Scientist: The target is a DUF1330 domain-containing protein from Methylorubrum extorquens.

Target sequence: MAKGFWIVRVDVSDAEAYKAYAAANGAAFARFGGRFLVRGGAFEAVAGQARARNVIVEFPSYDDALACWNSDLYQSARALQKGGAEADILVIEGYDGPQPVVSEPSPMPGTASE

Starting minibinder: SNNPSRRELMIRFIELLGREFQEARRAGDTERAAQIEAQLIALLRAYGKDDPVVNAMLKQWLAQ

Backbone model:
Amino acid sequence: MAKGFWIVRVDVSDAEAYKAYAAANGAAFARFGGRFLVRGGAFEAVAGQARARNVIVEFPSYDDALACWNSDLYQSARALQKGGAEADILVIEGYDGPQPVVSEPSPMPGTASE
Amino acid sequence: SNNPSRRELMIRFIELLGREFQEARRAGDTERAAQIEAQLIALLRAYGKDDPVVNAMLKQWLAQ
């Protein structure tokens, strides 16, 4: 079963309100199996626009990621920073398929032609 | 206006968090309960000194 993820891009305008939210959100992640893969780490905006803080949370499944977002437990934590941040957030399914590979060239046929 | 204050939102959050703490303990989910306990303690330290209602709520949940 593919994992589920939150991809969060956020600009914080009220640092104290956002800190209250961040201190509050852990119970929801614990309930739904969320783990931080990226949590406000250093970044380069190598193309396009980036927001100032970027977060990735991994969940056991897409349904768990969506259930966490829709839960009263998470939404009550998020409400603590209402008006103090602007975010683009998505819930997305992970990829379990094969990774791209480089094919080896086929051996040349023998030189039977003459 | 009738918009809930951030204090009212915090009180609602603490109630939901306390119920989750109770449920984690009843279920024997000790790791989740410990995470929630740490969160309740952090809220008490951050907000309990200046708000007697929030202080009493958090202490009540932590004592259970």

Colleague: All structures and binding outcomes here are computed rather than measured.

Scientist: Consider the binder mutations L9->F, L16->F and Y47->F together. Do they raise, lower or preserve binding?

Colleague: They lower predicted binding. In the starting design, our template, L9 rests on target A79, L16 lies against target D72, and Y47 grazes target A20. The mutant has no reliable placement, so its contacts cannot show which mutation is responsible.

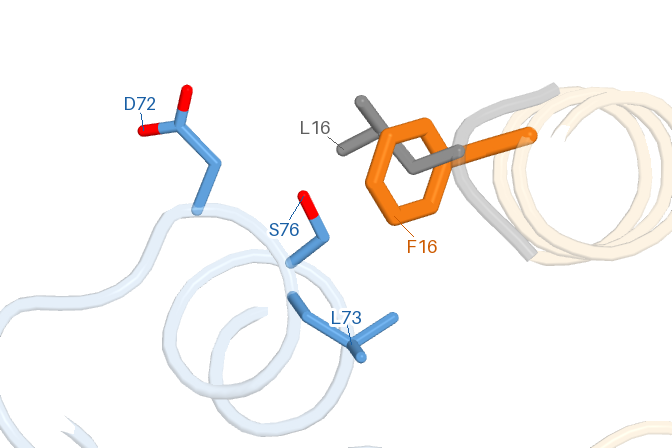
L16->F near target D72, L73 and S76, with the old side chain gray, the new one orange and target residues blue. Each close-up shows one of several predicted models, with close polar atoms joined by dashes; some don't hold up in repeat predictions, and the text doesn't count them.

Scientist: Is F13->M with R32->K and Q39->Y a gain, a loss or neutral?

Colleague: A predicted loss, with no dependable complex. In the template, F13 on helix 1 covers target A24, S76 and A77. On helix 2, R32 meets target A30 and R31, while Q39 hydrogen-bonds to the backbone of target A23, A24 and A27. Any of these changes could matter.

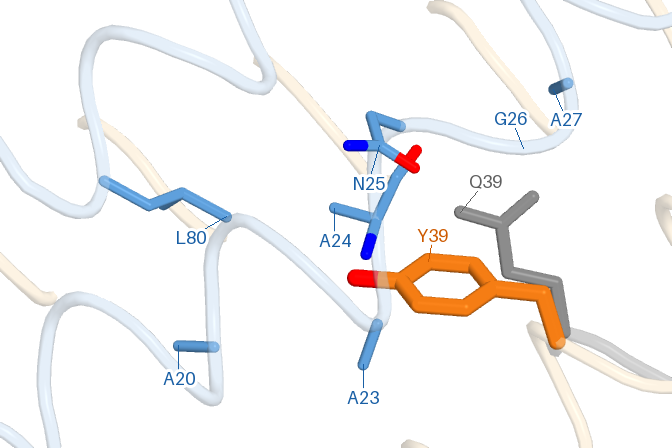
Q39->Y laid onto the template's pose, near target A23, A24, G26 and A27.

Scientist: Would R6->N, F13->M, E20->V and Q39->V make it bind any differently?

Colleague: Yes, more weakly in the prediction, and its position is uncertain. Neutral replacements cannot keep the salt bridges from R6 to target D14 and from E20 to target R31, though their effect is mixed with that of the other mutations.

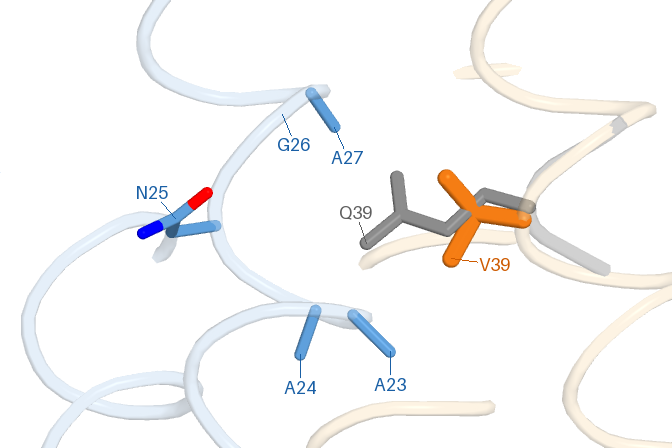
Q39->V laid onto the template's pose, beside target A23 through A27.

Scientist: Could you check whether L9->I, E20->H and Q39->P give the target a stronger partner?

Colleague: No, a weaker one is predicted, without a trustworthy pose. Proline lacks glutamine's hydrogen-bonding amide and may disturb helix 2, while histidine cannot replace E20's negative charge beside target R31. Neither explanation is tested alone.

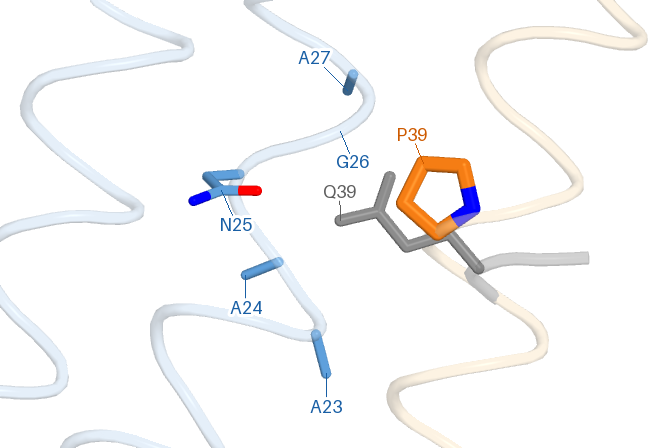
Q39->P beside target A23 through A27.

Scientist: Consider F13->Q alone. What happens to binding?

Colleague: It is predicted to fall, and the binder no longer docks convincingly. F13's ring lies on a largely nonpolar patch around target A24 and A77, which probably gives a polar amide little in return for being buried.

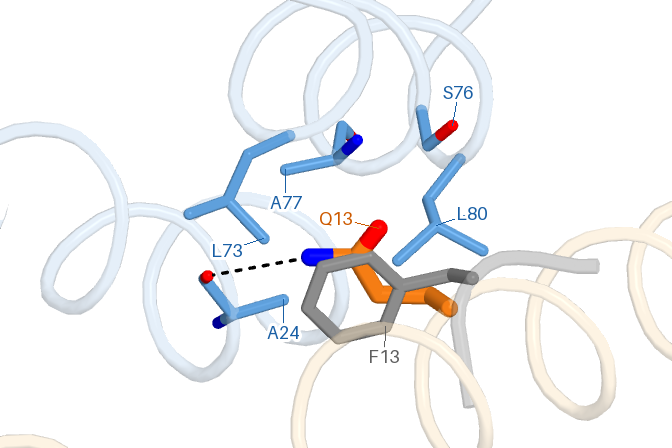
F13->Q among target A24, L73, S76, A77 and L80.

Scientist: How would you label L9->F by itself?

Colleague: As a predicted loss. Leucine fits against target A79, whereas the phenylalanine mutant finds no credible placement. Both are hydrophobic, so the ring's size or shape may be the trouble.

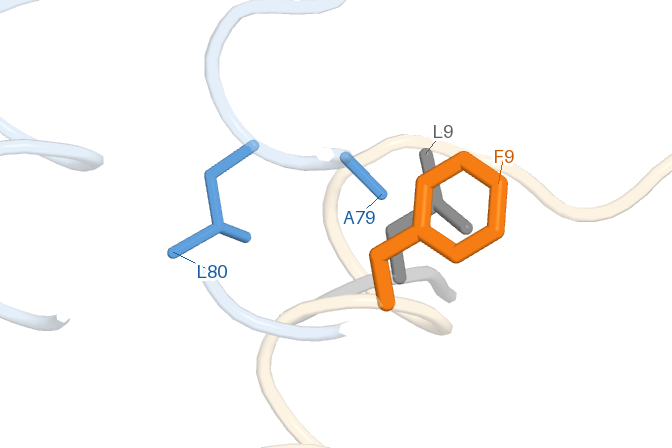
L9->F beside target A79 and L80.

Scientist: Would F13->I bind any differently from the template?

Colleague: No, essentially no differently, as modelled. Isoleucine keeps target S76 and A77 and trades A24 for L80. Binder I36 also reaches target A27, and backbone hydrogen bonds from helix 2 shift. This patch apparently accepts a nonpolar side chain without a ring, but the template keeps F13.

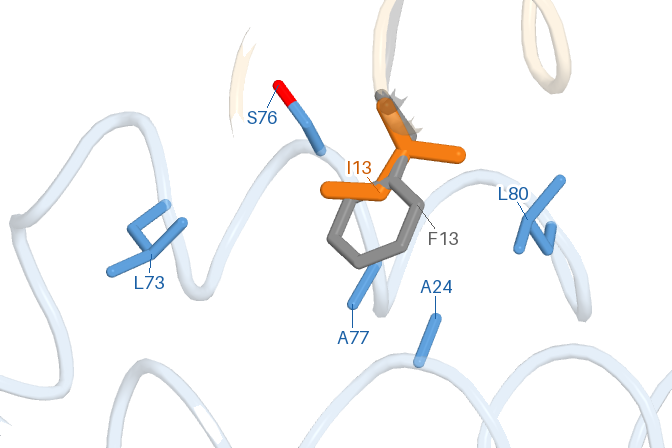
F13->I among target A24, L73, S76, A77 and L80.

Scientist: Do R6->Y, L9->Y, F13->T and Q39->T make a stronger partner?

Colleague: No, a weaker one is expected, with no well-defined complex. The mutant gives up R6's charge beside target D14, puts a ring at 9, and makes 13 smaller and more polar. The latter changes resemble earlier losses, but the blame cannot be divided.

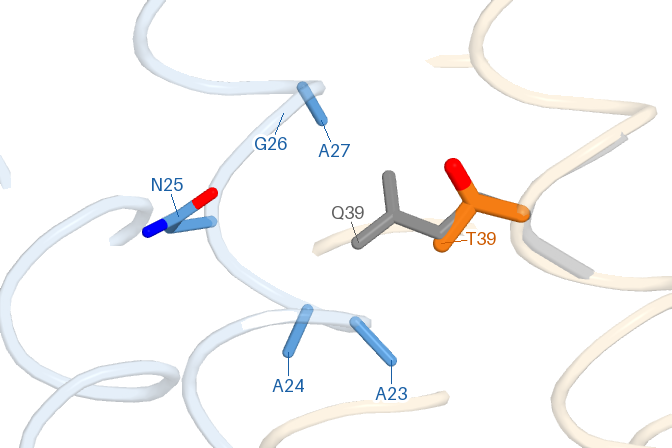
Q39->T laid onto the template's pose, beside target A23 through A27.

Scientist: Consider F13->Y, L16->I and E20->R. Is binding raised, lowered or preserved?

Colleague: Lowered, by prediction, and the docking is unresolved. Arginine would put a positive charge where E20 pairs with target R31, and tyrosine would add a hydroxyl to F13's nonpolar contact. Either is a plausible cost.

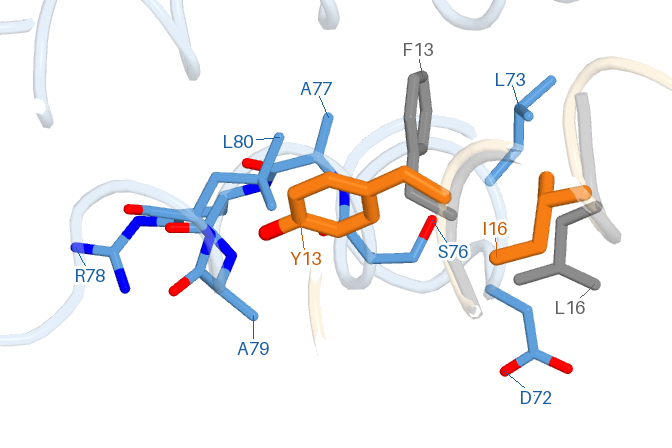
F13->Y and L16->I laid onto the template's pose, near target D72, L73 and S76 through L80.

Scientist: Gain, loss or neutral for F13->L, L16->K, E20->L and N55->D?

Colleague: A computed loss. Lysine could in principle pair with target D72, but no reliable pose supports that. Leucine at 20 cannot keep the salt bridge to target R31, and N55 on helix 3 has no steady target contact to lose. The cause remains open.

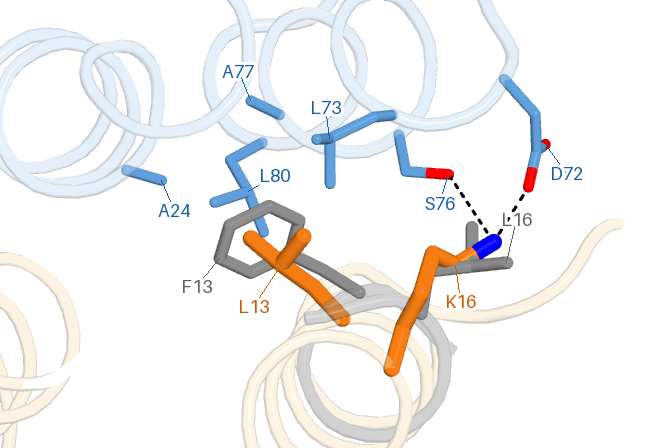
F13->L and L16->K near target A24, D72, L73, S76, A77 and L80.

Scientist: Would Q39->F alone change binding?

Colleague: Yes, it is predicted to bind much more strongly. Glutamine's backbone hydrogen bonds give way to a ring lying on target G26, A27 and A30. Glycine and alanine leave an open helix surface that probably suits a flat hydrophobic group. Binder L9, F13 and L17 also gain packing on target L80, L73 and A27 respectively, though E20 and R32 lose some. Earlier mutants at 39, including tyrosine, carried other mutations, so they are not clean comparisons. This becomes the template.

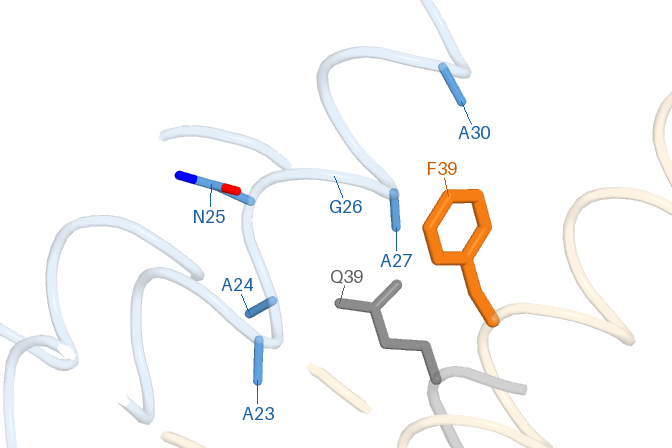
Q39->F beside target A23 through A27 and A30.

Scientist: Could you check whether E31->K, R32->W and A46->E give a stronger partner?

Colleague: Yes, a far stronger one in the prediction. R32 holds a positive charge close to target R31; tryptophan removes that likely repulsion and spreads over target A30, R31 and L73. E46 gains a salt bridge to target K19, while binder position 31 has no steady contact before or after. Binder L17 loses packing and E20 loses its salt bridge. W32 and E46 are plausible contributors, but neither is isolated. All three mutations enter the template.

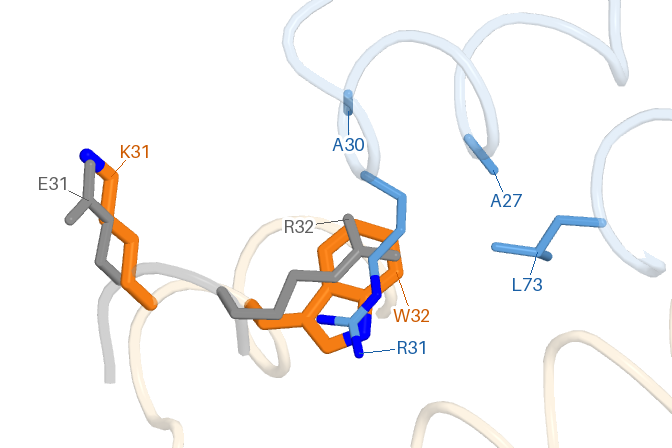
R32->W and E31->K near target A27, A30, R31 and L73.

Scientist: Consider A38->R. What does it do to binding?

Colleague: It preserves predicted binding. Neither side chain makes a lasting target contact from this spot on helix 2, so the added charge presumably has no partner. The template keeps A38.

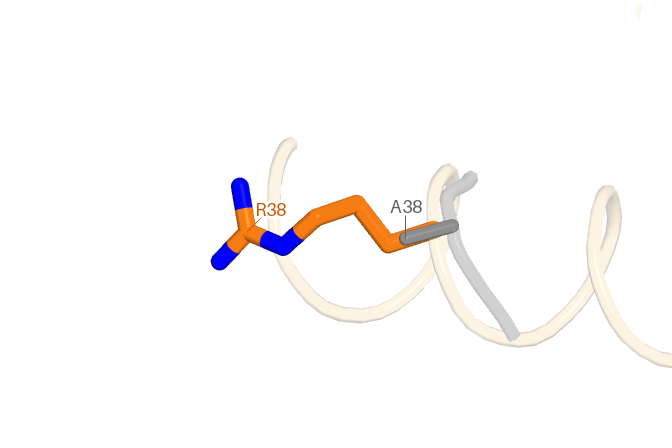
A38->R, with no target residue close enough to draw.

Scientist: What label does L16->V get?

Colleague: Neutral, as computed. Valine touches target D72 and L73 just as leucine does, although binder R6 loses contact with target A20. A shorter nonpolar side chain seems sufficient, but the template is unchanged.

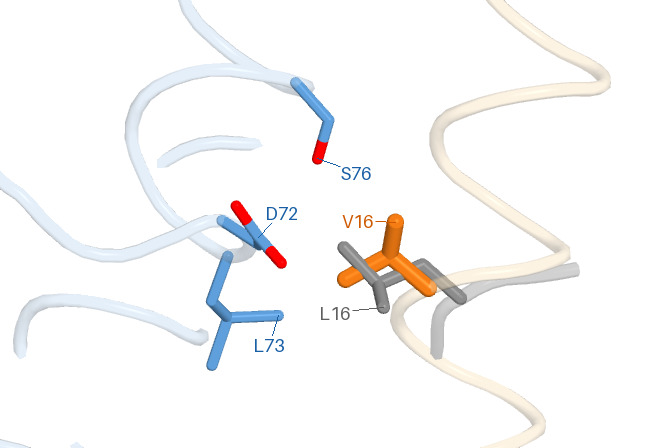
L16->V beside target D72, L73 and S76.

Scientist: Would L9->F, L16->F and D29->S bind any differently?

Colleague: Yes, far more weakly, the prediction says. F9 keeps target A79 and L80 and adds K82, while F16 keeps D72 but trades L73 for S76. In the binder's loop, S29 loses aspartate's faint contact with target R31. R6 loses packing on target E16 and A20, though E20 regains its salt bridge. The rings may disturb the seating of helix 1, consistent with L9->F alone on the starting design.

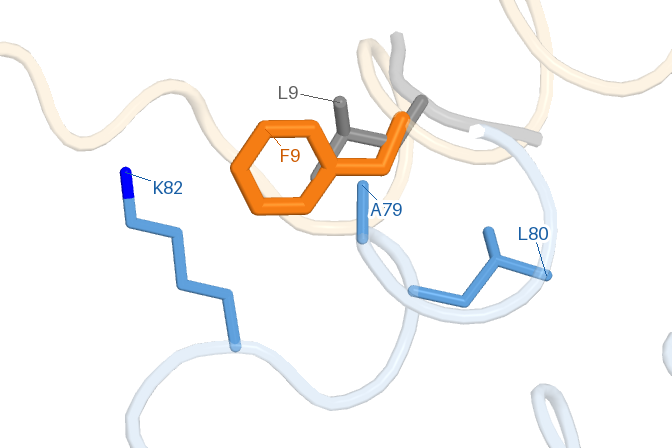
L9->F beside target A79, L80 and K82.

Scientist: Does E15->Q give the target a stronger partner?

Colleague: No, an equivalent one is predicted. Position 15 is on helix 1 but makes no steady target contact either way, so its charge seems unimportant. E15 stays.

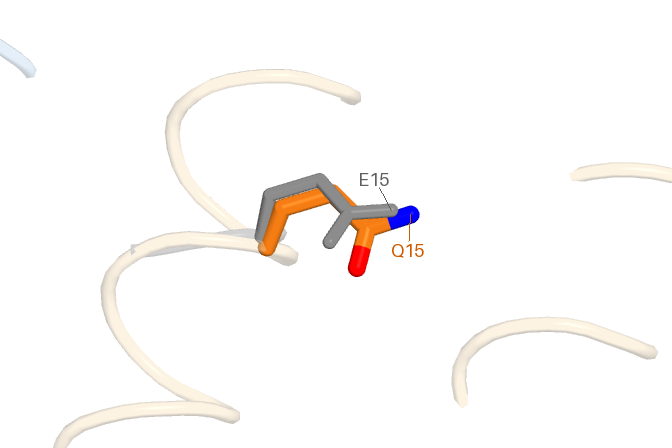
E15->Q, with no target residue close enough to draw.

Scientist: Consider L16->V, I36->A, L40->M and M57->V. Do they raise, lower or preserve binding?

Colleague: They raise predicted binding. V16 keeps target D72 and L73, and the other mutated positions have no steady target contact before or after. Elsewhere, binder L17 gains target L73, L43 gains target A23, and E20 pairs with target R31 again, while R6 leaves target A20. Since L16->V alone is neutral, the others may help by adjusting how the binder's helices sit, but that is an inference. All four join the template.

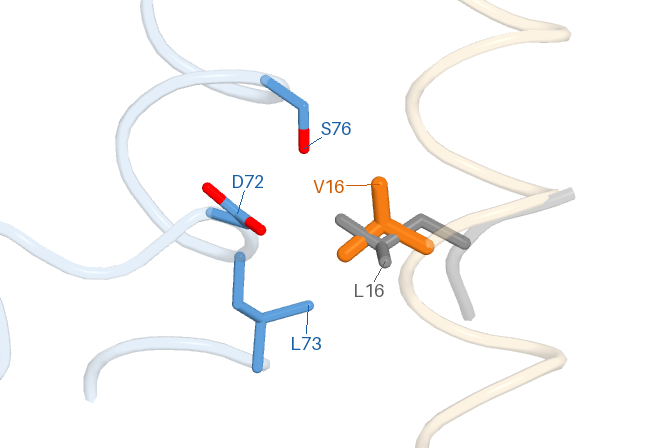
L16->V beside target D72, L73 and S76.

Scientist: How would you label V16->K, W32->R and F39->Q?

Colleague: A large predicted loss. K16 forms a salt bridge with target D72 but leaves L73. R32 holds none of tryptophan's contacts, and Q39 reduces the ring's footprint to target A27, with a backbone hydrogen bond. Binder L9 and L17 lose their packing too. The new polar contacts apparently cannot repay the lost hydrophobic surface, and the template stands.

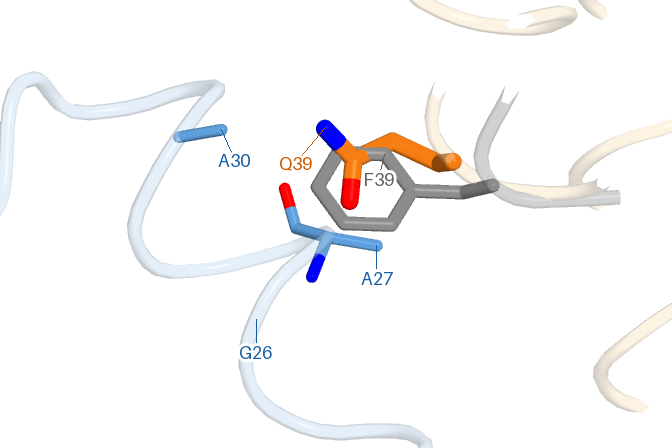
F39->Q beside target G26, A27 and A30.

Scientist: Would L9->I, F13->A and E20->R change binding?

Colleague: Yes, it is modelled as much weaker, in a different pose. I9 leaves target A79 and L80 and only brushes G26. A13 merely skims target A23, whereas phenylalanine covers A24, L73, S76 and A77. R20 pairs with target E16 instead of R31. Losing the central ring and reversing a charge together may dislodge helix 1, so the template is kept.

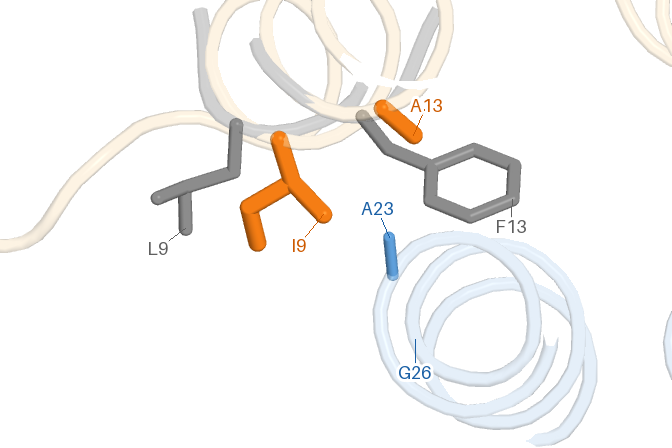
F13->A and L9->I near target A23 and G26, with the old binder laid onto the new pose.

Scientist: Which design is best overall?

Colleague: The one carrying L16->V, E31->K, R32->W, I36->A, Q39->F, L40->M, A46->E and M57->V. It is predicted to bind far better than the start, with a confidently modelled interface.

Final sequence: SNNPSRRELMIRFIEVLGREFQEARRAGDTKWAAQAEAFMIALLREYGKDDPVVNAVLKQWLAQ

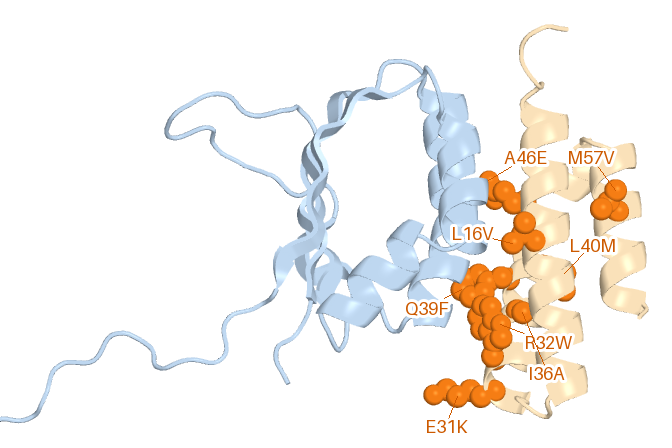
The final complex, with the target pale blue, the binder pale orange and side chains that differ from the start as orange spheres.

Scientist: What does this target want from a binder?

Colleague: The predictions favor hydrophobic coverage of its alanine-rich helices. On binder helix 2, that means F39 over target G26, A27 and A30, the best-isolated gain, and W32 against target A30, R31 and L73, with L43 and Y47 near target A23. On helix 1, they favor leucine at 9 and methionine at 10 by target L80, phenylalanine or isoleucine at 13, valine or leucine at 16, and L17 on target A27 and L73.

Complementary charges border this patch: binder R6 pairs with target D14, and binder E20 and D29 with target R31. E46's bridge to target K19 is not seen in the final interface, so its role is less certain.

The predictions argue against phenylalanine at 9 and glutamine at 13 or 39. From combined mutants only, they also discourage a tiny side chain at 13, a ring or lysine at 16, and arginine at 20 or 32, where it would face target R31.